Biochemist: The target is an alpha/beta fold hydrolase from Erwinia persicina.

Target sequence: MSYIAEGKVPLVIMLHGLLMDGKSWRNNGLIALFSPCFHVVCPDLLGHGESEKPPVPELYTQKNQASSIVKIMDELGYEKAHVIGYSSGAWAALGLLNHHPERLHSVVLGGWDLKNGLPETPEGKLSFDMFMSYATSTAPELTDGLSLDDQKSVRCLFNELRKYSEKKRSFISL

Starting binder: SKRKRFVIIIKDEDEDEDEDEEERVVGRLKDGKKVRLKIINNDDEEYDDEDKIVIIVLENKEATKEELEFIKEILKELAEQ

A model of the two together, with the target as the first chain:
Amino acid sequence: MSYIAEGKVPLVIMLHGLLMDGKSWRNNGLIALFSPCFHVVCPDLLGHGESEKPPVPELYTQKNQASSIVKIMDELGYEKAHVIGYSSGAWAALGLLNHHPERLHSVVLGGWDLKNGLPETPEGKLSFDMFMSYATSTAPELTDGLSLDDQKSVRCLFNELRKYSEKKRSFISL
Amino acid sequence: SKRKRFVIIIKDEDEDEDEDEEERVVGRLKDGKKVRLKIINNDDEEYDDEDKIVIIVLENKEATKEELEFIKEILKELAEQ
């Protein structure tokens, strides 16, 4: 009596930070690290990479980003996923935790201050212009060749990150 | 949802001194970072051990290779359930 059985490989969704895209997870080796045991999916967030870049602020809400990820899961046939988020990707993963907790096995949050969100400076919470200046000085490859239209779309997402408040999180308290 | 939330916190060693009373140190990485666990649930409600969310928080500016391997192993264990 011979027997072959296959199970569905669990899903890991990796969410990149501002000015990045899904290919960054290949470049830093995380796809290779996880792909032996997981179905790895690396979306480009709205306004980034090969995704649409509408300069329409209301499309960039945390809830809308979470809904877009759920749509990917539905198209792939997964009821639940592991989600790894960096910076704006961690913020989007919190959107899943807040609005679709039933769709998550786990969430990994890196590069995002759960208490404060974007950093405070002596002149107030980090502005987009300050962020772009910092990005240009520390990682110019992320801003080189970025068109004015692309910057408008990144600004839309940045503005939603800037709204982040600990008081709006459902059950996460760190 | 009434899902039990397991929060795993990985901090730099120097930040150990401001520990939340609800956190427990459950392990240590080779670089000296402590692994802390915090469990968040509603005390009044029925608990289903198979219906949980694991939340892993990296409080360092950059995740080290050791931290990423540790996270992968955690996720593998969850996938086996």

Structural biologist: Every structure and every effect on binding discussed here is computed, not measured.

Biochemist: What does I40Q/L68D do to the starting binder?

Structural biologist: It is predicted to bind much more weakly, with no reliable placement on the target. In the parent, strand residue I40 only grazes target F171 and S173, while helix residue L68 rests on target L30. A charge facing that leucine is probably costly, though the glutamine may contribute.

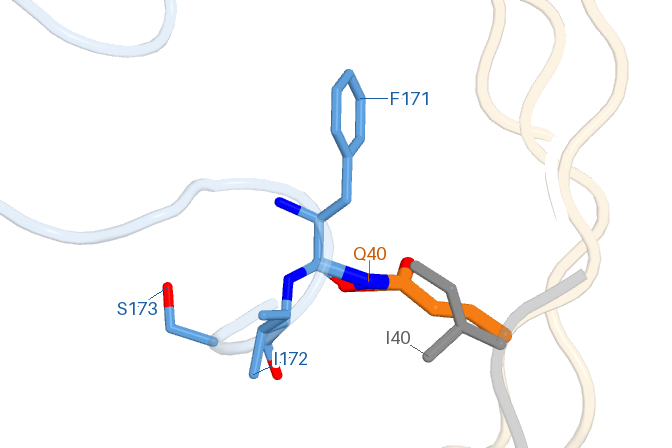
I40Q near target F171, I172 and S173, with the old side chain gray, the new one orange and target residues blue. Here and below, any dashes link polar atoms that lie close in one sampled model; the description keeps to bonds found in a majority of the models.

Biochemist: And L58V/K76S?

Structural biologist: That comes out behind in the prediction, and its position is uncertain. The parent's loop residue L58 touches target V108 and makes a backbone hydrogen bond with L109. Its helix residue K76 lies against target C37 and F38. Both replacements are shorter, so either could leave a gap.

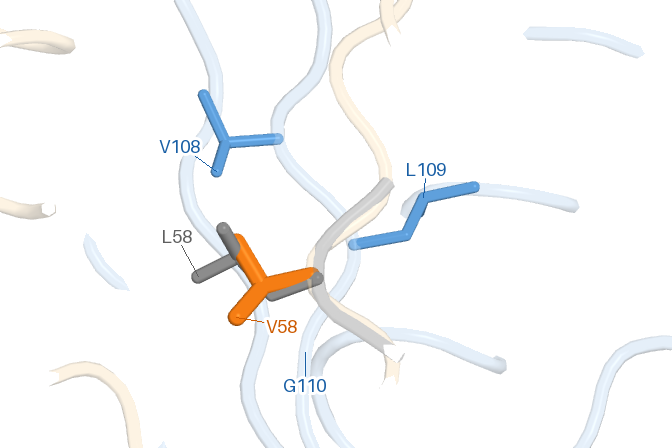
L58V with target V108, L109 and G110.

Biochemist: How does R5S/V54I fare?

Structural biologist: Weaker binding is predicted. Strand residue 5 trades contact with target L97 for a brush with F171, while I54 keeps the valine's backbone bonds to target H105 and V107. Binder R3 and I53 gain contact with target F171, but R3 loses its hydrogen bonds to the backbone of target P101 and L104. Serine may offer this nonpolar patch too little.

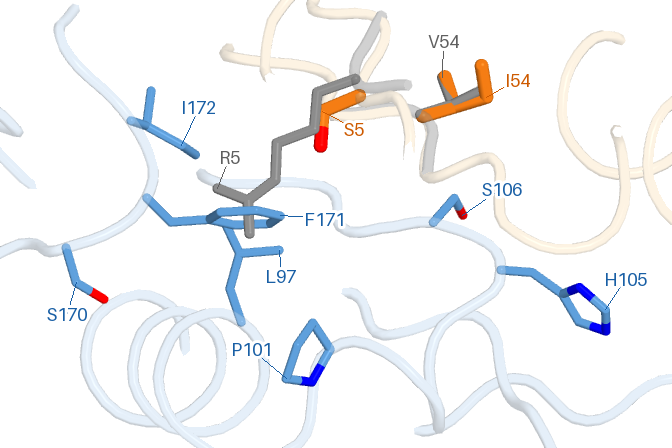
R5S/V54I with target L97, P101, H105 and F171.

Biochemist: What about I53R alone?

Structural biologist: It falls far behind in the prediction, without a dependable binding mode. I53 sits on the binder strand that pairs with the target's sheet, and covers target L97 and P101. That nonpolar surface likely suits a compact hydrocarbon much better than a long, charged arginine.

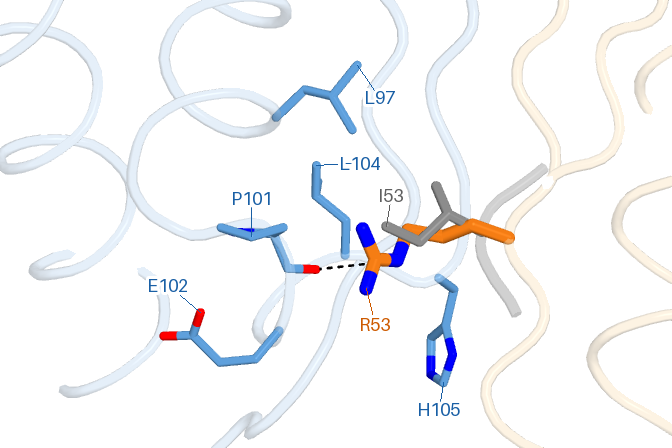
I53R with target L97, P101 and L104.

Biochemist: What happens with K38L/I40V?

Structural biologist: This variant is predicted to bind more weakly. Binder strand residue K38 donates a hydrogen bond to the backbone of target S173, which a leucine side chain cannot do, and L38 finds no lasting contact. V40 reaches target L174, but binder R3 loses its bond to target L104. The lost hydrogen bonds may outweigh the new packing.

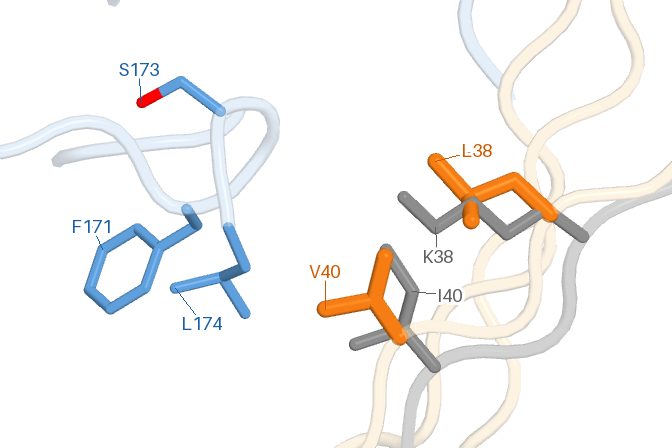
K38L/I40V with target F171, S173 and L174.

Biochemist: And I56T/L58V?

Structural biologist: Predicted binding is far weaker, and no trustworthy complex emerges. The parent's I56 pairs its backbone with target V107 and L109, and its side chain joins L58 over target V108. Threonine suits a strand but brings a hydroxyl to a greasy spot. With L58 shortened too, V108 probably loses much of its cover.

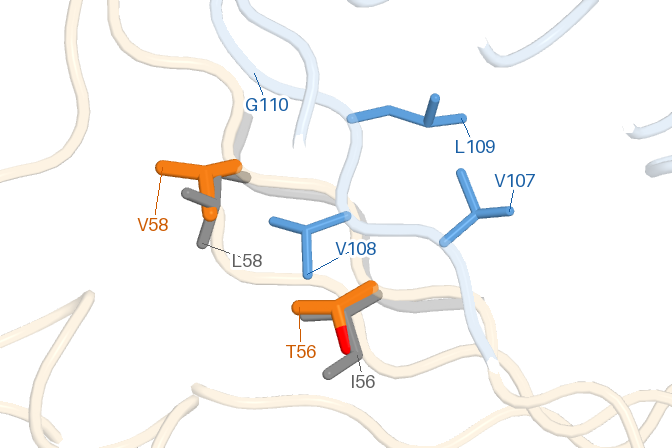
I56T/L58V with target V107, V108, L109 and G110.

Biochemist: Where does E69M/L75T land?

Structural biologist: Far behind in the prediction, again with no clear docking position. In the parent's helix, E69 merely skims target L33, whereas L75 nestles against target F38 and H82. I suspect threonine, which is smaller, polar and less comfortable in a helix, but the changes aren't separated.

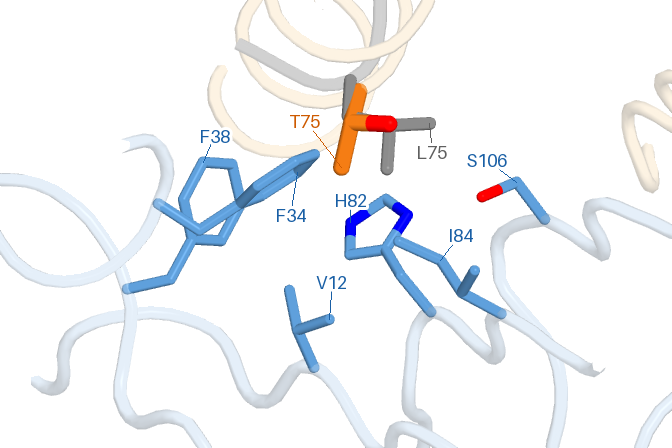
L75T with target F34, F38 and H82.

Biochemist: What does L68Y do?

Structural biologist: It is predicted to bind more tightly, and becomes the parent. Tyrosine keeps the leucine's contact with target L30 and adds F34. Binder L58 also meets target G110, and E69 settles against target L33. The broad ring seems to fill this hydrophobic surface better, which would also fit the earlier result with aspartate.

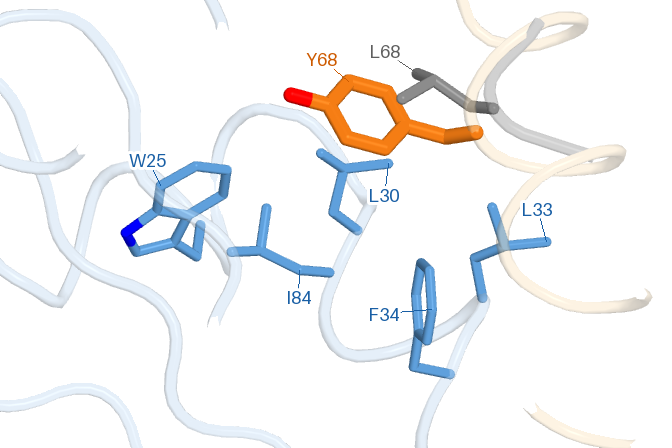
L68Y with target W25, L30, L33 and F34.

Biochemist: On that parent, what about I9T/A63P?

Structural biologist: The pair comes out ahead in the prediction, and both are carried forward. Strand position 9 has no persistent target contact before or after. In the loop, P63 reaches target Y86 and G110, which alanine did not, and binder I71 gains target F34. Proline may stiffen the loop while offering its ring for packing, though an indirect effect of T9 remains possible.

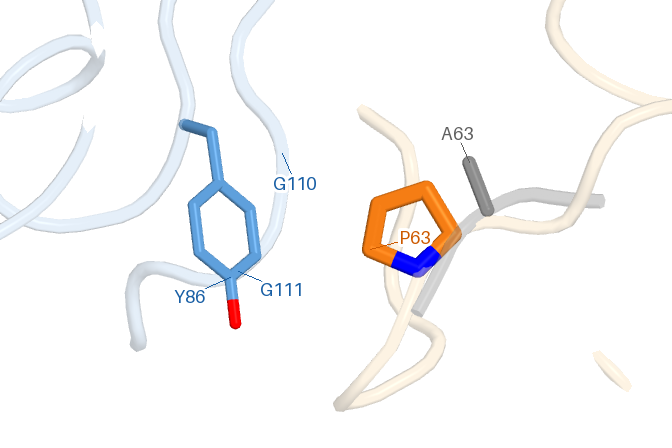
A63P with target Y86, G110 and G111.

Biochemist: How about I53K/L58I?

Structural biologist: Much weaker binding is predicted. K53 touches target P101 in place of L97. I58 keeps its backbone bond to target L109 and adds one to G111, but leaves V108 and G110. Binder K61 and Y68 gain contacts, while R3 loses its hydrogen bonds. The result echoes arginine at 53 and valine at 58, so lost nonpolar packing at either position could be responsible.

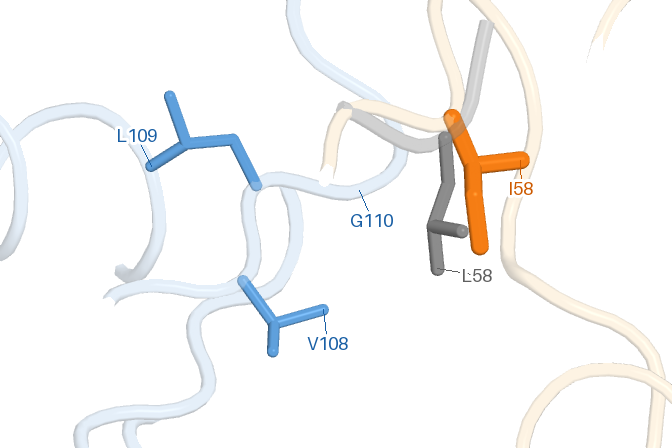
L58I with target V108, L109 and G110.

Biochemist: And K61P/K76L?

Structural biologist: The prediction is essentially unchanged, so the parent stays. Loop position 61 remains at the fringe of target Y86 and G111, and L76 lies against target C37 and F38 as lysine did. Binder V7 gains target F171, while I71 loses F34. Position 76 seems to use lysine's hydrocarbon stem, which leucine can imitate and the earlier serine could not.

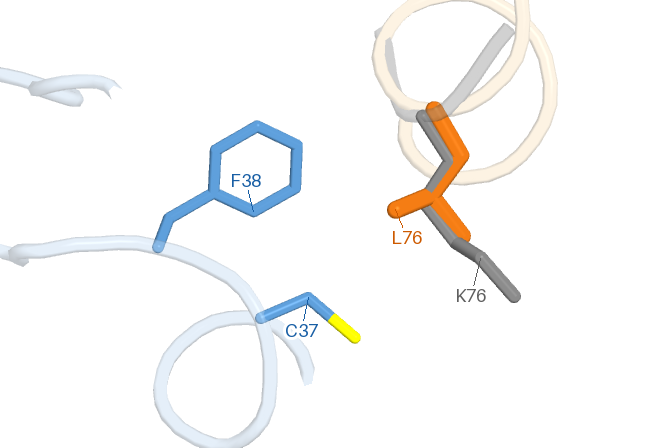
K76L with target C37 and F38.

Biochemist: What comes of R3Y/L78F?

Structural biologist: It is level with the parent in the prediction and isn't kept. In the binder's opening loop, Y3 leans on target P101 and E102, giving up arginine's hydrogen bonds but also its unfavorable closeness to positively charged target K80. F78 loses the leucine's contact with target H82. With small shifts elsewhere, gains and losses may cancel.

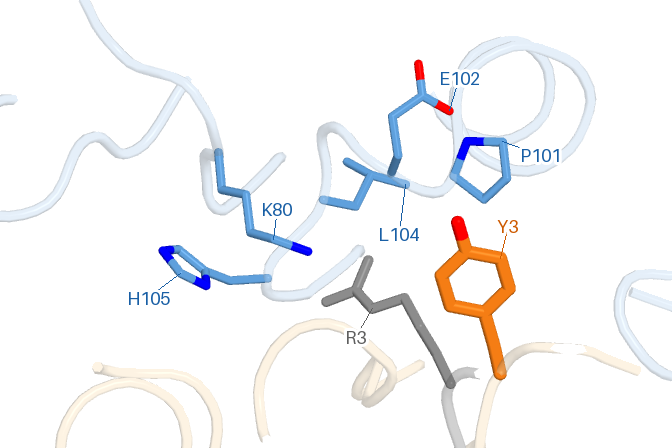
R3Y with target K80, P101, E102 and L104.

Biochemist: Does K72R/A79R make a difference?

Structural biologist: Predicted binding is about the same, and the parent stands. On the helix, R72 keeps lysine's contacts with target L33 and F34 and adds a hydrogen bond to the L33 backbone. R79 sits more fully against target P10 than alanine did. These additions bring no evident benefit, perhaps because immobilizing flexible side chains has a price.

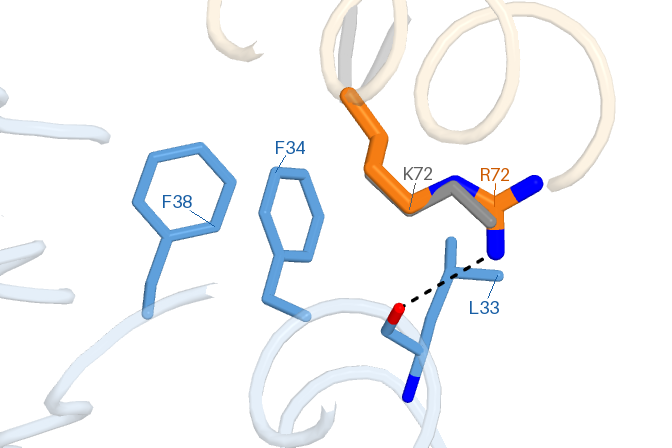
K72R with target L33, F34 and F38.

Biochemist: What about R5V/K52V?

Structural biologist: This one is predicted to bind more tightly and takes over as parent. R5 had only glancing contacts, whereas V5 fits against target F171 and I172. V52 stays peripheral, near target L104 and H105. Binder R3 and I53 gain target F171, and R3 leaves target K80 and drops its hydrogen bonds. Much of that also happened with R5S/V54I, so the difference may lie in V5's own packing, or in valine's preference for strands at either position.

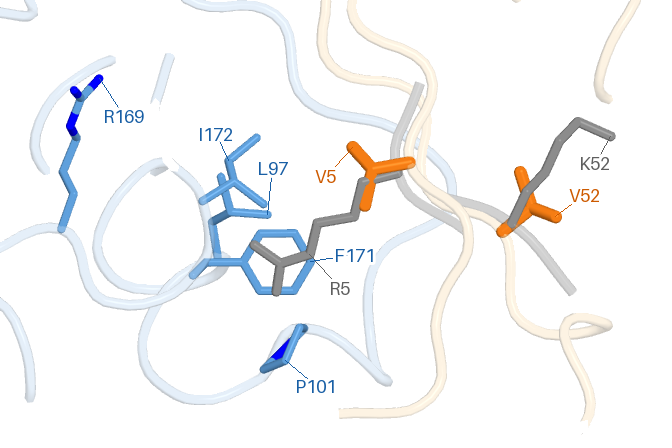
R5V/K52V with target L97, P101, F171 and I172.

Biochemist: And E80S?

Structural biologist: It makes no real difference to predicted binding and is left out. Neither side chain at this end of the helix holds a target contact. Binder R3, V5 and I53 do lose target F171, which the change doesn't explain, so those particular contacts deserve some caution.

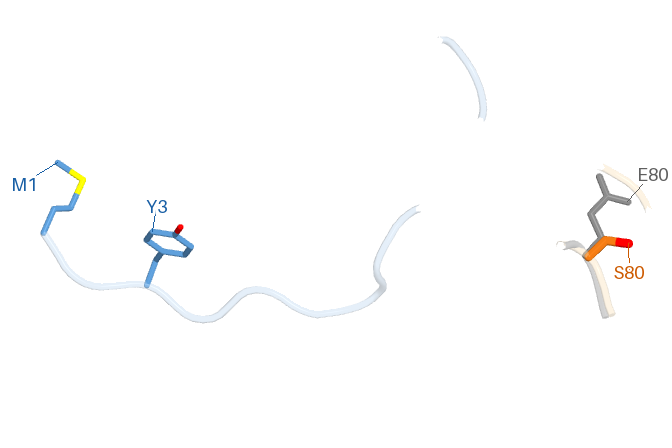
E80S with target M1 and Y3.

Biochemist: How does V57D/L75M come out?

Structural biologist: Far behind in the prediction. D57 still touches target L114, but now presents a charge to a nonpolar side chain, and aspartate is a poor strand former. M75 keeps target F38 and H82 and adds F34 and I84, while binder R3 and V5 lose target F171, and V5 also I172. Aspartate is the likelier cause, although methionine's extra contacts don't prove it harmless.

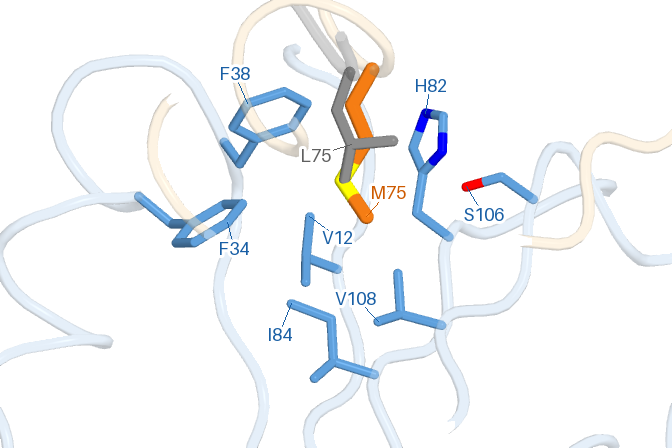
L75M with target F34, F38, H82 and I84.

Biochemist: Which design is best overall?

Structural biologist: The one carrying R5V/I9T/K52V/A63P/L68Y. It comes out far ahead of the start in the prediction, with a confidently modelled interface.

Its sequence: SKRKVFVITIKDEDEDEDEDEEERVVGRLKDGKKVRLKIINNDDEEYDDEDVIVIIVLENKEPTKEEYEFIKEILKELAEQ

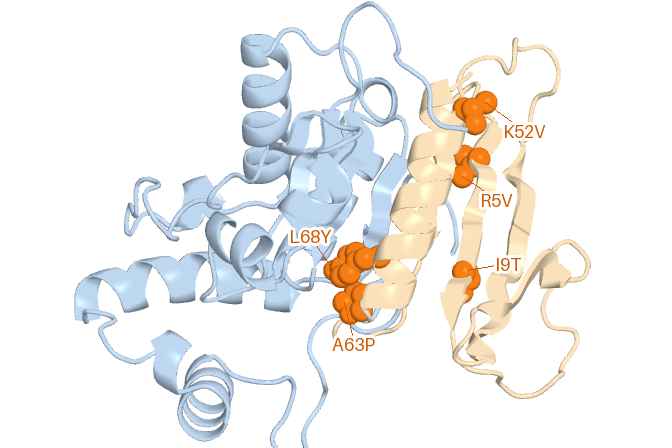
The whole final complex, with the target pale blue, the binder pale orange and side chains that differ from the start as orange spheres.

Biochemist: So what does this target want from a binder?

Structural biologist: The predictions favor a strand that extends the target's sheet, with a helix alongside. Binder V54, I56, L58 and E59 pair backbones with target H105, V107, L109 and G111. Side chains along this stretch do best when nonpolar: I53 and I55 on target L97, V57 on target L114, and I56 and L58 over target V108. Nearby, the favored design has a small hydrophobe at 5 for target F171 and I172, and proline at 63 for target Y86.

On the helix, the clearest gain is an aromatic ring at 68, which in the final model meets target W25 and L30. Leucine is favored at 75, against target F38 and H82, and positions 72 and 76 appear to need enough hydrocarbon to reach target L33, F34 and F38.

The predictions argue against charge at binder 53, 57 and 68, small polar residues at 5, 56, 75 and 76, and valine or isoleucine at 58. Of those, only the charge at 53 appears as a change on its own, so the rest are inferences from paired changes.